Researcher: The target is the HTH cro/C1-type domain-containing protein from Pedobacter africanus: MKQNIKFMKLTPGEKFALLRKLNGKSLEEIAAYLKMEVSAYLRLEEDFVYPSNLQIERIGYFYGLSYEEVMTVGEGDCY
The starting design is an antibody Fv, numbered sequentially along each chain: VH: QVQLQESGPGLVAPSQSLSITCTVSGFSLTEHLMNWVRQPPGKGLEWLGMIDNEGDATYNSALKSRLSISKDNSKSQVFLKMNSLHTDDTARYYCARLRAGFLGYWGQGTTLTVSS VL: DIVLTQSPASLSASVGETVTITCRASGNGDNRLAWYQQKQGKSPQLLVYSASDLLDGVPSRFSGSGSGTQYSLKINSLQPEDFGSYYCQHNNGEPLTFGGGTKLEIK

The predicted pose of the binder on its target:
């Protein structure tokens, strides 16, 4: 019986951080894949800089996800 | 739980230097940007600067010549230093961490009074 | 740098009233605007991010709106605990500029 459905709204940066942590990856690993400085990638995870559509797509490729799957991370009601 | 706590000298004479420490817990300084903000008595908030995961800092341009932000990741500490203090530097000083691109986690702040 | 102009600088209202505070930005920042509440003697608390998104735990009587250069914070059915100062902040990169603040006094 589901009594407390948790509604989550994650920012793009929070989605990236969640994906990275769930997949056991370091900041250095994803930044290297994206050909970014680590500090520049961190600014994406902190929502300090908006990601480009290409960056979202490449983040998806790193985790085996589509653009849409990346952008819906953490939006489900059941965890 | 995310926690931030500032500690500083309280009272400093003009022309001397300020050193304030922000001690954090519940997160790693290698994964988050850290900010300093101050508030003079009865006045608004003023952003002072930011330090990134690699220790590179950016500063409020009006204060840049007198500011230094550094950190020690292993001690979970961020440091604010300000030289050549003036009475106008009297304020409450805060460290803060980003949440959703804005300052979502704050310390309680520490008051600095600059007075002879 | 984006300059933020808040209005009014101060306002008084009774418990149960609805108030609106405005923030005008000198340039468009893609709705990267936040609202903070600061009670006297306390640290600022983030209420709204991205113009209209409430932080978890913020009462639903608070709402943010606006886009481009015009933004508002609305507080429905004021409660005694809502008095204090309110600040907007824009994130268009460094510096993280704050508005001048609005002091809300409960009659």
């Amino acid at each position: 019986m589901k009594q407390n459905i948790k509604f989550m709204k994650l920012t793009p940066g929070e989605k990236f951080a969640l994906l990275r942590k769930l997949n056991g990856k370091s900041l250095e690993e994803i930044a290297a894949y994206l050909k970014m400085e680590v500090s520049a990638y961190l600014r994406l995870e902190e929502d300090f800089v908006y990601p480009s559509n290409l960056q979202i797509e490449r983040i998806g490729y790193f985790y085996g996800l589509s653009y849409e799957e990346v952008m819906t991370v953490g939006e489900g009601d059941c965890y | 739980q995310v926690q931030l706590q500032e500690s500083g000298p309280g009272l400093v004479a003009p022309s001397q230097s300020l050193s304030i420490t922000c001690t954090v817990s519940g997160f790693s300084l290698t994964e988050h940007l850290m900010n300093w903000v101050r508030q003079p008595p009865g006045k608004g908030l003023e952003w002072l600067g930011m330090i990134d995961n690699e220790g590179d800092a950016t500063y409020n341009s009006a204060l840049k010549s007198r500011l230094s932000i550094s950190k020690d990741n292993s001690k979970s500490q961020v440091f604010l230093k300000m030289n050549s203090l003036h009475t106008d530097d009297t304020a409450r000083y805060y460290c803060a961490r980003l949440r959703a691109g804005f300052l979502g986690y704050w310390g309680q702040g520490t008051t600095l009074t600059v007075s002879s | 740098d984006i300059v933020l102009t808040q209005s009014p600088a101060s306002l008084s209202a009774s418990v149960g009233e609805t108030v609106t505070i405005t923030c005008r930005a000198s340039g468009n920042g893609d709705n990267r605007l936040a609202w903070y509440q600061q009670k006297q003697g306390k640290s600022p608390q983030l209420l709204v991010y991205s113009a209209s998104d409430l932080l978890d735990g913020v009462p639903s009587r608070f709402s943010g709106s606006g886009s481009g250069t015009q933004y508002s914070l609305k507080i429905n059915s004021l409660q005694p605990e809502d008095f204090g100062s309110y600040y907007c902040q824009h994130n268009n990169g460094e510096p993280l500029t704050f508005g001048g603040g609005t002091k809300l006094e409960i009659k």
The structures and binding outcomes discussed here are all computed, not measured, so experiments could disagree with them.

Consider trial 1, VH D52L, in CDR-H2. Is it predicted to raise, lower or preserve binding to the target?

Modeller: It lowers predicted binding, by a large margin, so the starting design stays the working design. VH Asp52 forms a salt bridge with the target's Arg43 and packs against its Ser39. With Leu52, the model finds no binding arrangement it can trust. A likely reason is charge: leucine is neutral and can't pair with an arginine.

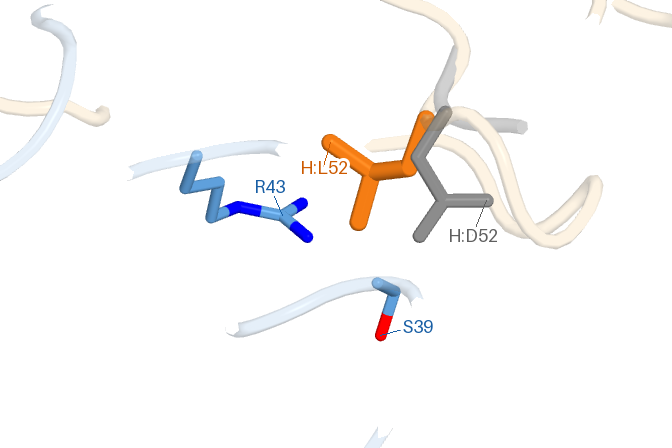
VH D52L laid onto the earlier design's pose, with the old side chain in gray, the new one in orange, and the target's Ser39 and Arg43 in blue. Throughout, dashed lines are the polar contacts of just the one model drawn; only those that persist from model to model count as bonds in the text.

Researcher: Trial 2 joins two VH changes, L33I in CDR-H1 + L98F in CDR-H3. Is this variant a poorer predicted binder than the working design?

Modeller: Yes, a far poorer one by prediction, and the working design is unchanged. VH Leu33 packs on the target's Leu42, Glu46 and Phe48, and its backbone hydrogen-bonds to Glu46. VH Leu98 also packs on Phe48. The variant has no reliable predicted pose. Both replacements are still hydrophobic, so side-chain shape may matter here, but the pair can't show which change does the harm.

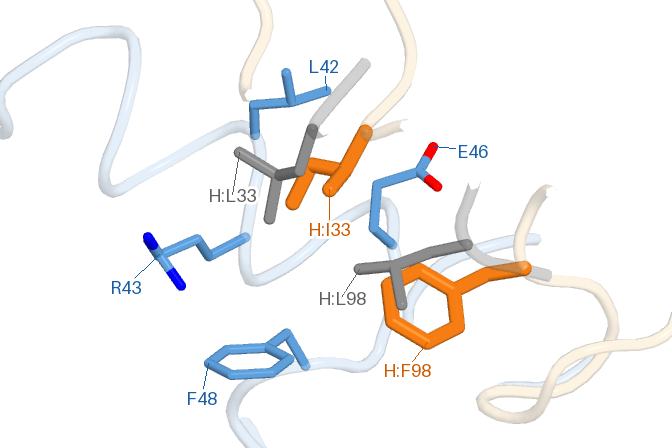
VH L33I + L98F, with the target's Leu42, Arg43, Glu46 and Phe48.

Researcher: Trial 3 is VH H32K in CDR-H1 + VH D56S in CDR-H2. Is predicted binding preserved, improved or reduced?

Modeller: Improved, according to the model, and this pair becomes the working design. VH His32 packs on the target's Glu46 and hydrogen-bonds to it; Lys32 forms a salt bridge with it instead. Lysine's positive charge plausibly suits that acidic residue better. Position 56 has no steady target contact before or after, so the contacts point to Lys32, though D56S isn't tested separately.

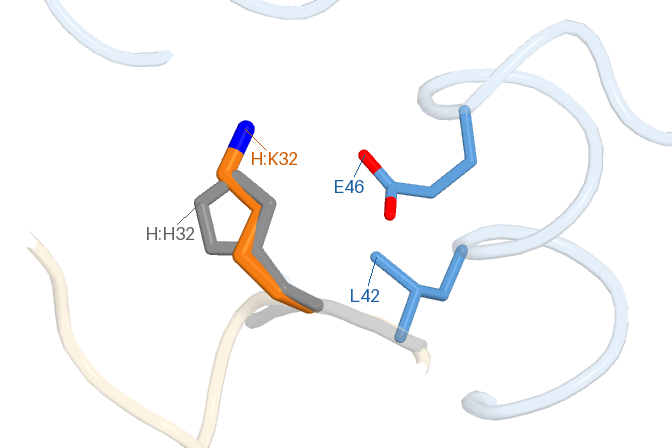
VH H32K, with the target's Leu42 and Glu46.

Researcher: Consider trial 4, VH G101H in CDR-H3 + VL S50V in CDR-L2. Does it raise, lower or preserve predicted binding?

Modeller: It lowers it greatly in the predictions, so the working design stays. VH Gly101 shares a backbone-to-backbone hydrogen bond with the target's Glu46, while VL Ser50 only grazes Tyr50. The variant's pose is too uncertain to read new contacts from. Histidine's added bulk could disturb the backbone pairing, but S50V can't be cleared of blame.

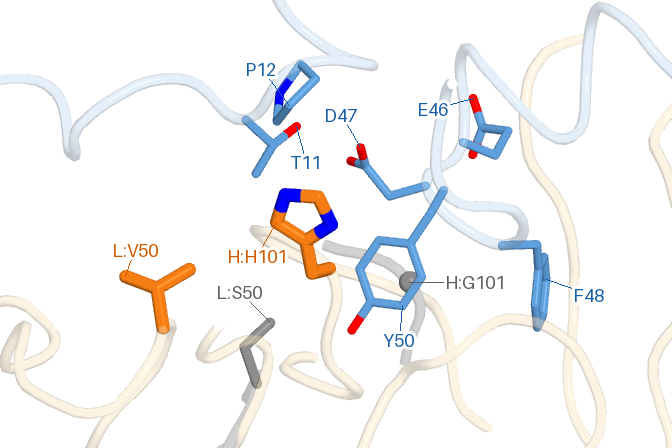
VH G101H + VL S50V, with the target's Thr11, Pro12, Glu46, Asp47, Phe48 and Tyr50.

Researcher: Trial 5 is VL E94K, in CDR-L3. Is it a poorer predicted binder than the working design?

Modeller: Yes, it is predicted to be poorer, and the change is dropped. In the working design, VL Glu94 forms a salt bridge with the target's Arg43 and packs on Phe48. Lys94 has no steady contact with the target. The reversed charge probably explains much of this, since lysine and arginine repel each other.

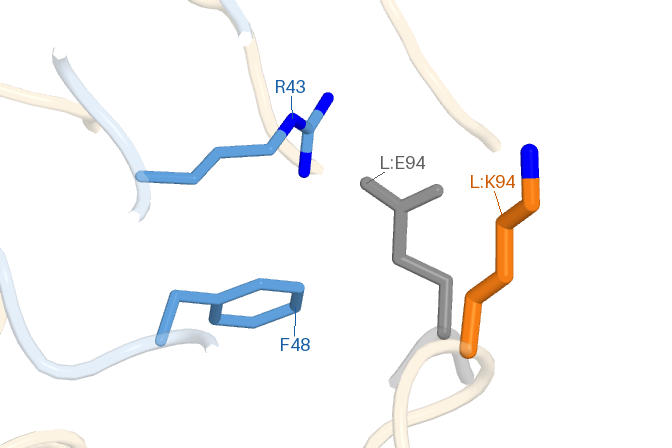
VL E94K, with the target's Arg43 and Phe48.

Researcher: Trial 6 puts a neutral side chain at the same place: VL E94Q. Is predicted binding preserved, improved or reduced?

Modeller: Reduced, the model suggests, so Glu94 stays in the working design. Gln94 still packs on the target's Phe48 but loses the salt bridge with Arg43. Glutamine is close to glutamate in size, so the missing negative charge is the likely cause.

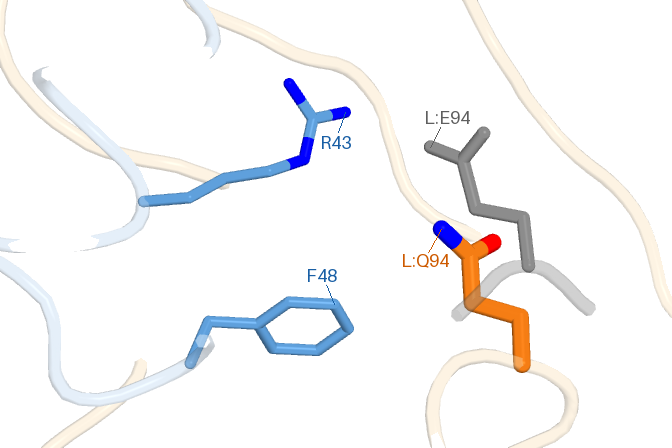
VL E94Q, with the target's Arg43 and Phe48.

Researcher: Consider trial 7, VH G101S in CDR-H3 + VL L96I in CDR-L3. Does it raise, lower or preserve predicted binding?

Modeller: It lowers it, with a large predicted loss, and the working design stands. VH Gly101 has its backbone hydrogen bond with the target's Glu46, and VL Leu96 packs on Phe48. No dependable pose emerges for the variant. Even serine's small side chain may be unwelcome at 101, but L96I could equally be responsible.

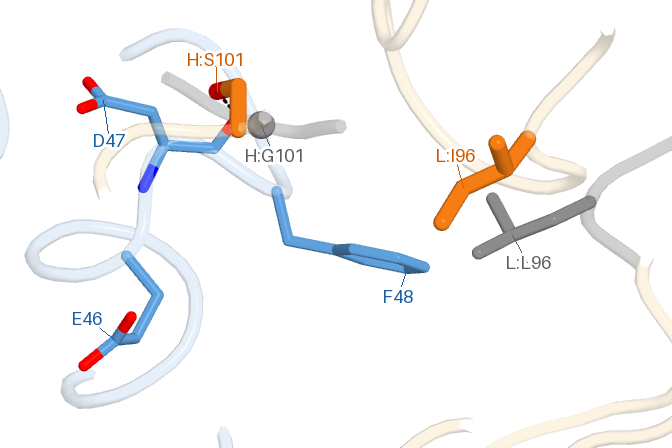
VH G101S + VL L96I, with the target's Glu46, Asp47 and Phe48.

Researcher: Trial 8 is VL P95G, in CDR-L3. Is it a poorer predicted binder than the working design?

Modeller: No, it is predicted to be a far better one, and it becomes the working design. Pro95 has no steady target contact, and Gly95 only grazes the target's Phe48. The gain nearby is a hydrogen bond from the VL Asn91 side chain to the backbone of Phe48. Against that, VH Glu31 loses a salt bridge with Lys21, and VH Leu33 and VL Glu94 lose their packing on Phe48. Glycine is more flexible than proline, which may let the loop settle better.

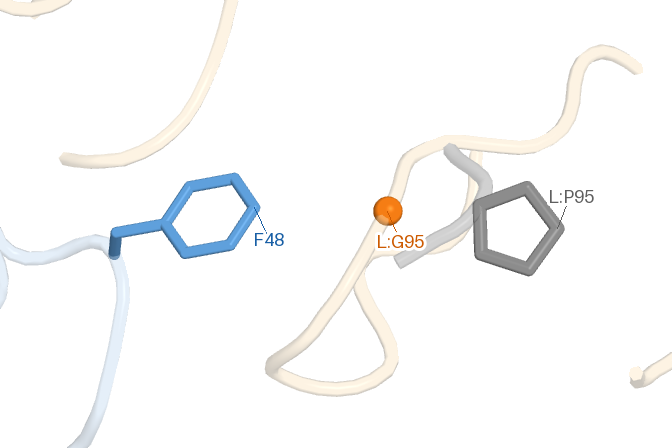
VL P95G, with the target's Phe48.

Researcher: Trial 9 is VH A100I in CDR-H3 + VL G95M in CDR-L3. Is predicted binding preserved, improved or reduced?

Modeller: Reduced, and heavily, in the model's estimate; the working design keeps Ala100 and Gly95. VH Ala100 lightly touches the target's Thr11, Glu46 and Asp47, whereas Ile100 packs on Thr11. VL Met95 touches Phe48 only lightly, as Gly95 does. These contacts don't explain the loss, and the two changes can't be separated.

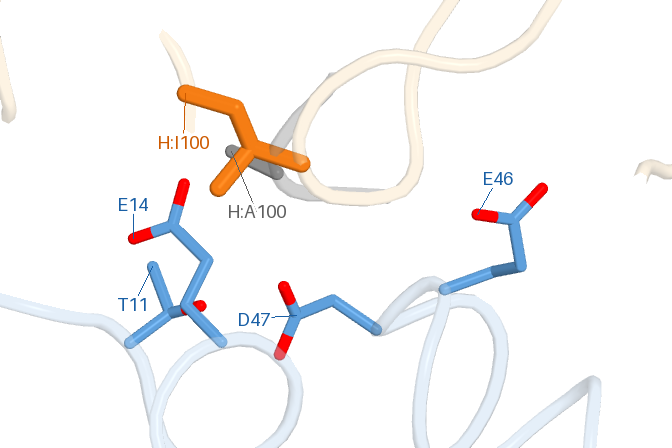
VH A100I, with the target's Thr11, Glu14, Glu46 and Asp47.

Researcher: Consider trial 10, VH G101I in CDR-H3 + VL Y49F in the framework. Does it raise, lower or preserve predicted binding?

Modeller: It lowers predicted binding sharply, so neither change is kept. VH Gly101 again supplies the backbone hydrogen bond with the target's Glu46, and VL Tyr49 packs on Thr11. The model can't place the variant with confidence. Isoleucine's bulk beside that backbone contact is a plausible cause, though Y49F also removes a polar hydroxyl.

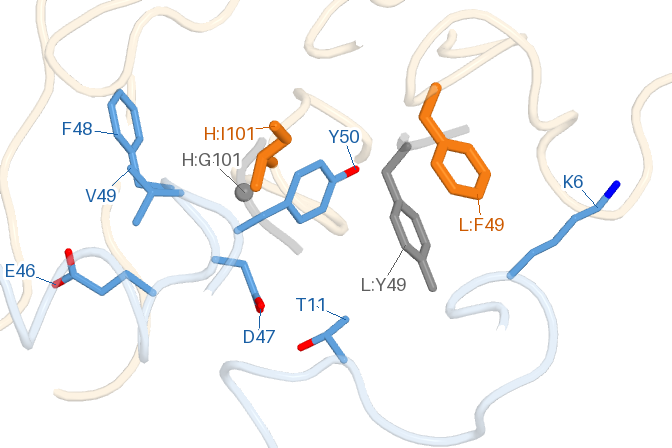
VH G101I + VL Y49F, with the target's Lys6, Thr11, Glu46, Asp47, Phe48, Val49 and Tyr50.

Researcher: Trial 11 is VH R99K + VH A100S, both in CDR-H3. Is it a poorer predicted binder than the working design?

Modeller: No, the prediction is roughly equivalent binding, and the working design is left as it is. Lys99 keeps the salt bridge that Arg99 makes with the target's Glu14, as expected from their shared positive charge. Ser100, like Ala100, makes only light contacts, and VH Leu33 regains packing on Phe48.

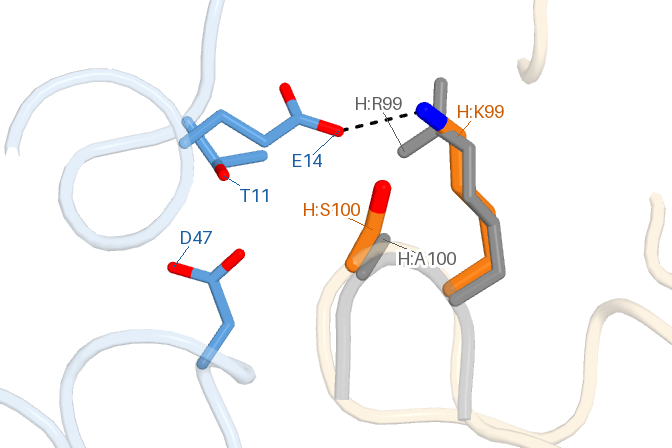
VH R99K + A100S, with the target's Thr11, Glu14 and Asp47.

Researcher: Trial 12 is VL N91E, in CDR-L3. Is predicted binding preserved, improved or reduced?

Modeller: Reduced, by a wide predicted margin, so Asn91 remains. Its side chain hydrogen-bonds to the backbone of the target's Phe48 and also packs on that residue. With Glu91, no trustworthy pose appears. Glutamate is larger than asparagine and carries a charge; either could be at fault.

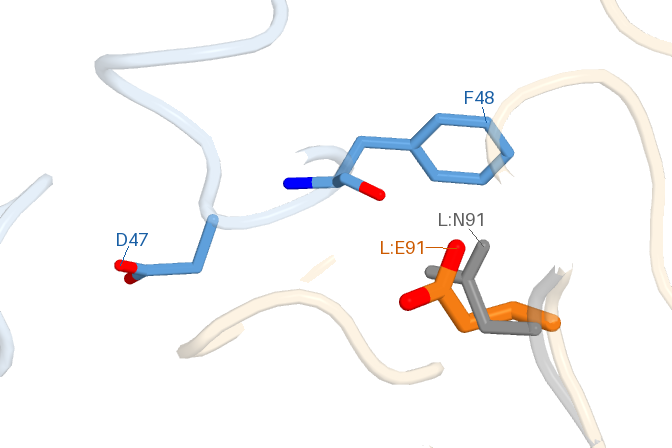
VL N91E laid onto the earlier design's pose, with the target's Asp47 and Phe48.

Researcher: Consider trial 13, VH D52M in CDR-H2 + VL R32E in CDR-L1. Does it raise, lower or preserve predicted binding?

Modeller: It lowers it, again by a large predicted amount, and the working design holds. VH Asp52 pairs with the target's Arg43 and packs on Ser39. The VL Arg32 side chain hydrogen-bonds to the backbone of Phe48 and packs on Tyr50. The variant yields no firm pose. Methionine, like the leucine of trial 1, lacks the charge to pair with Arg43, but R32E may contribute too.

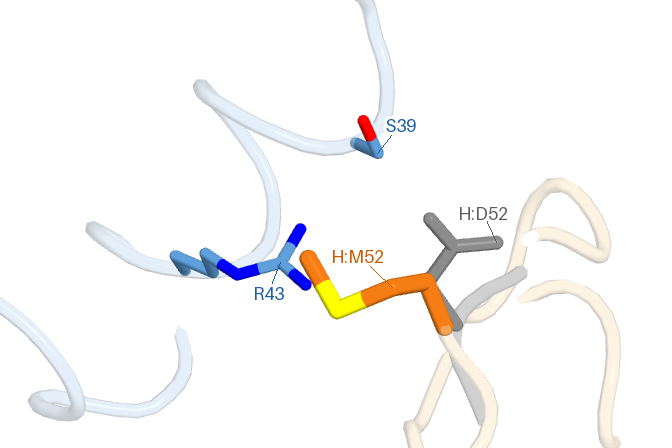
VH D52M laid onto the earlier design's pose, with the target's Ser39 and Arg43.

Researcher: Trial 14 is VL D30P, in CDR-L1. Is it a poorer predicted binder than the working design?

Modeller: No, it is predicted to bind about equally well, which isn't enough to replace the working design. Asp30 only skims the target's Tyr50, and Pro30 has no steady contact. With so little interaction to lose, a near-neutral result is reasonable.

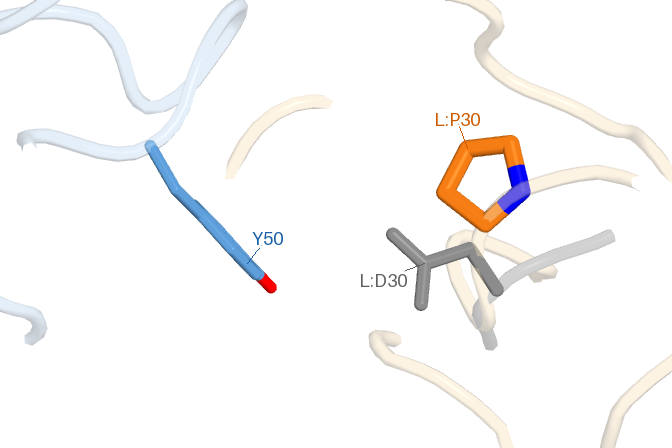
VL D30P, with the target's Tyr50.

Researcher: Trial 15 is VH E31R, in CDR-H1. Is predicted binding preserved, improved or reduced?

Modeller: Reduced, and strongly so by prediction; Glu31 stays in the working design. Glu31 has only light contact with the target's Lys21, Leu27 and Leu42. Arg31 packs on Leu27, and VH Leu33 regains packing on Phe48, so the listed contacts don't account for the loss. Repulsion between arginine and the nearby Lys21 is one possible reason.

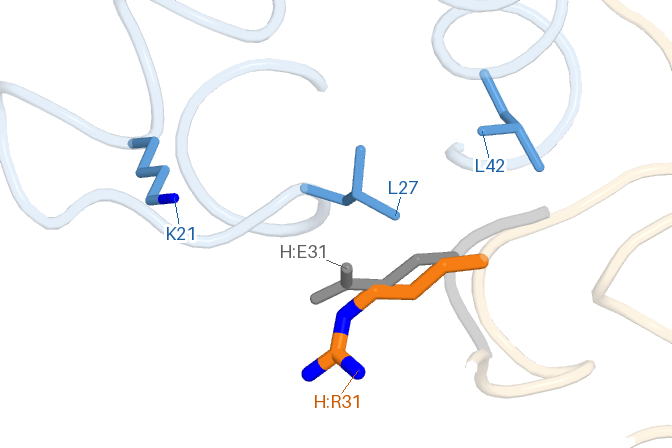
VH E31R, with the target's Lys21, Leu27 and Leu42.

Researcher: Consider trial 16, VL N91F in CDR-L3. Does it raise, lower or preserve predicted binding?

Modeller: It lowers it, with another large predicted drop, so the working design doesn't change. Asn91's side-chain hydrogen bond to the backbone of the target's Phe48 is beyond phenylalanine's chemistry, and the model settles on no clear pose. Phenylalanine, like the glutamate of trial 12, is also bulkier than asparagine, so limited space could explain both results.

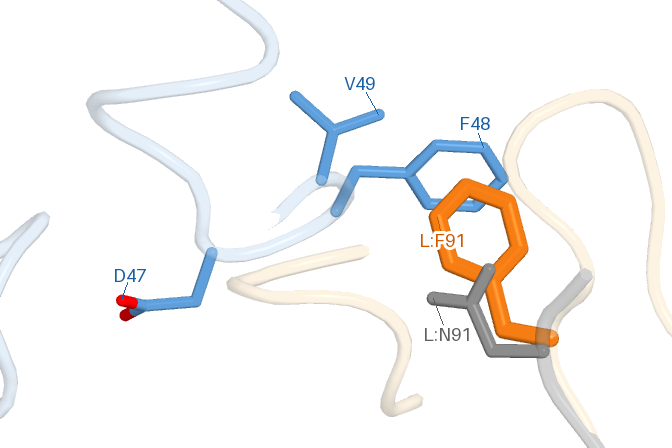
VL N91F laid onto the earlier design's pose, with the target's Asp47, Phe48 and Val49.

Researcher: Trial 17 is VH R99Y, in CDR-H3. Is it a poorer predicted binder than the working design?

Modeller: Yes, poorer by prediction, and Arg99 is retained. Tyr99 merely brushes the target's Glu14, where Arg99 forms a salt bridge. Elsewhere, VH Asp52 loses its salt bridge with Arg43, while VH Glu31 gains one with Lys21. Tyrosine has no positive charge to offer Glu14, which probably contributes to the loss.

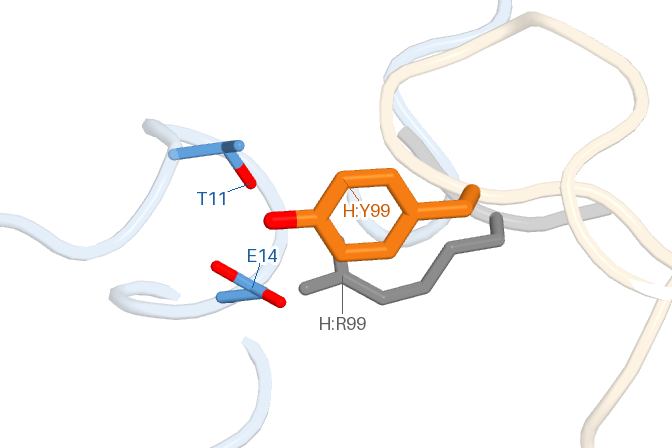
VH R99Y, with the target's Thr11 and Glu14.

Researcher: That is the last trial. Which design is the overall best?

Modeller: The one from trial 8, carrying VH H32K + VH D56S + VL P95G. It is predicted to bind far better than the starting design: VH: QVQLQESGPGLVAPSQSLSITCTVSGFSLTEKLMNWVRQPPGKGLEWLGMIDNEGSATYNSALKSRLSISKDNSKSQVFLKMNSLHTDDTARYYCARLRAGFLGYWGQGTTLTVSS VL: DIVLTQSPASLSASVGETVTITCRASGNGDNRLAWYQQKQGKSPQLLVYSASDLLDGVPSRFSGSGSGTQYSLKINSLQPEDFGSYYCQHNNGEGLTFGGGTKLEIK

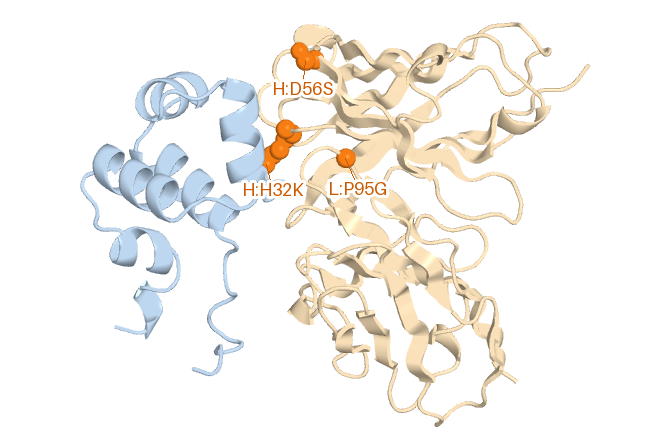
The whole final complex, with the target in pale blue, the binder in pale orange, and the side chains that differ from the start as orange spheres.

Researcher: What does this target want from a binder?

Modeller: The predictions favor matching its charges. VH position 52 needs an acid for the target's Arg43; neutral Leu fails alone, and Met fails in a pair. VH 99 needs a positive side chain for Glu14: Lys looks as good as Arg, tested alongside A100S, while Tyr is worse. Lys at VH 32 suits Glu46, with the small doubt that D56S came with it. At VH 31, avoid arginine.

Around the target's Phe48, they favor a close fit. VL 91 wants asparagine, whose side chain reaches the Phe48 backbone; Glu and Phe both fail. VL 95 favors glycine over proline, and Met there fails only in company with A100I. VH Leu33, VH Leu98 and VL Leu96 supply hydrophobic packing and are best kept, though their substitutes were tested only in pairs. VH Met50 packs there too, but is untested.

Keep glycine at VH 101, beside Glu46: His, Ser and Ile all accompany large losses, each alongside a second change. Keep VL Arg32 and Tyr49 as well, with the same caution. VL Glu94 is preferred over Lys and Gln, but that comparison predates P95G, after which its packing on Phe48 is lost. VL 30 has more freedom, as proline there changes little.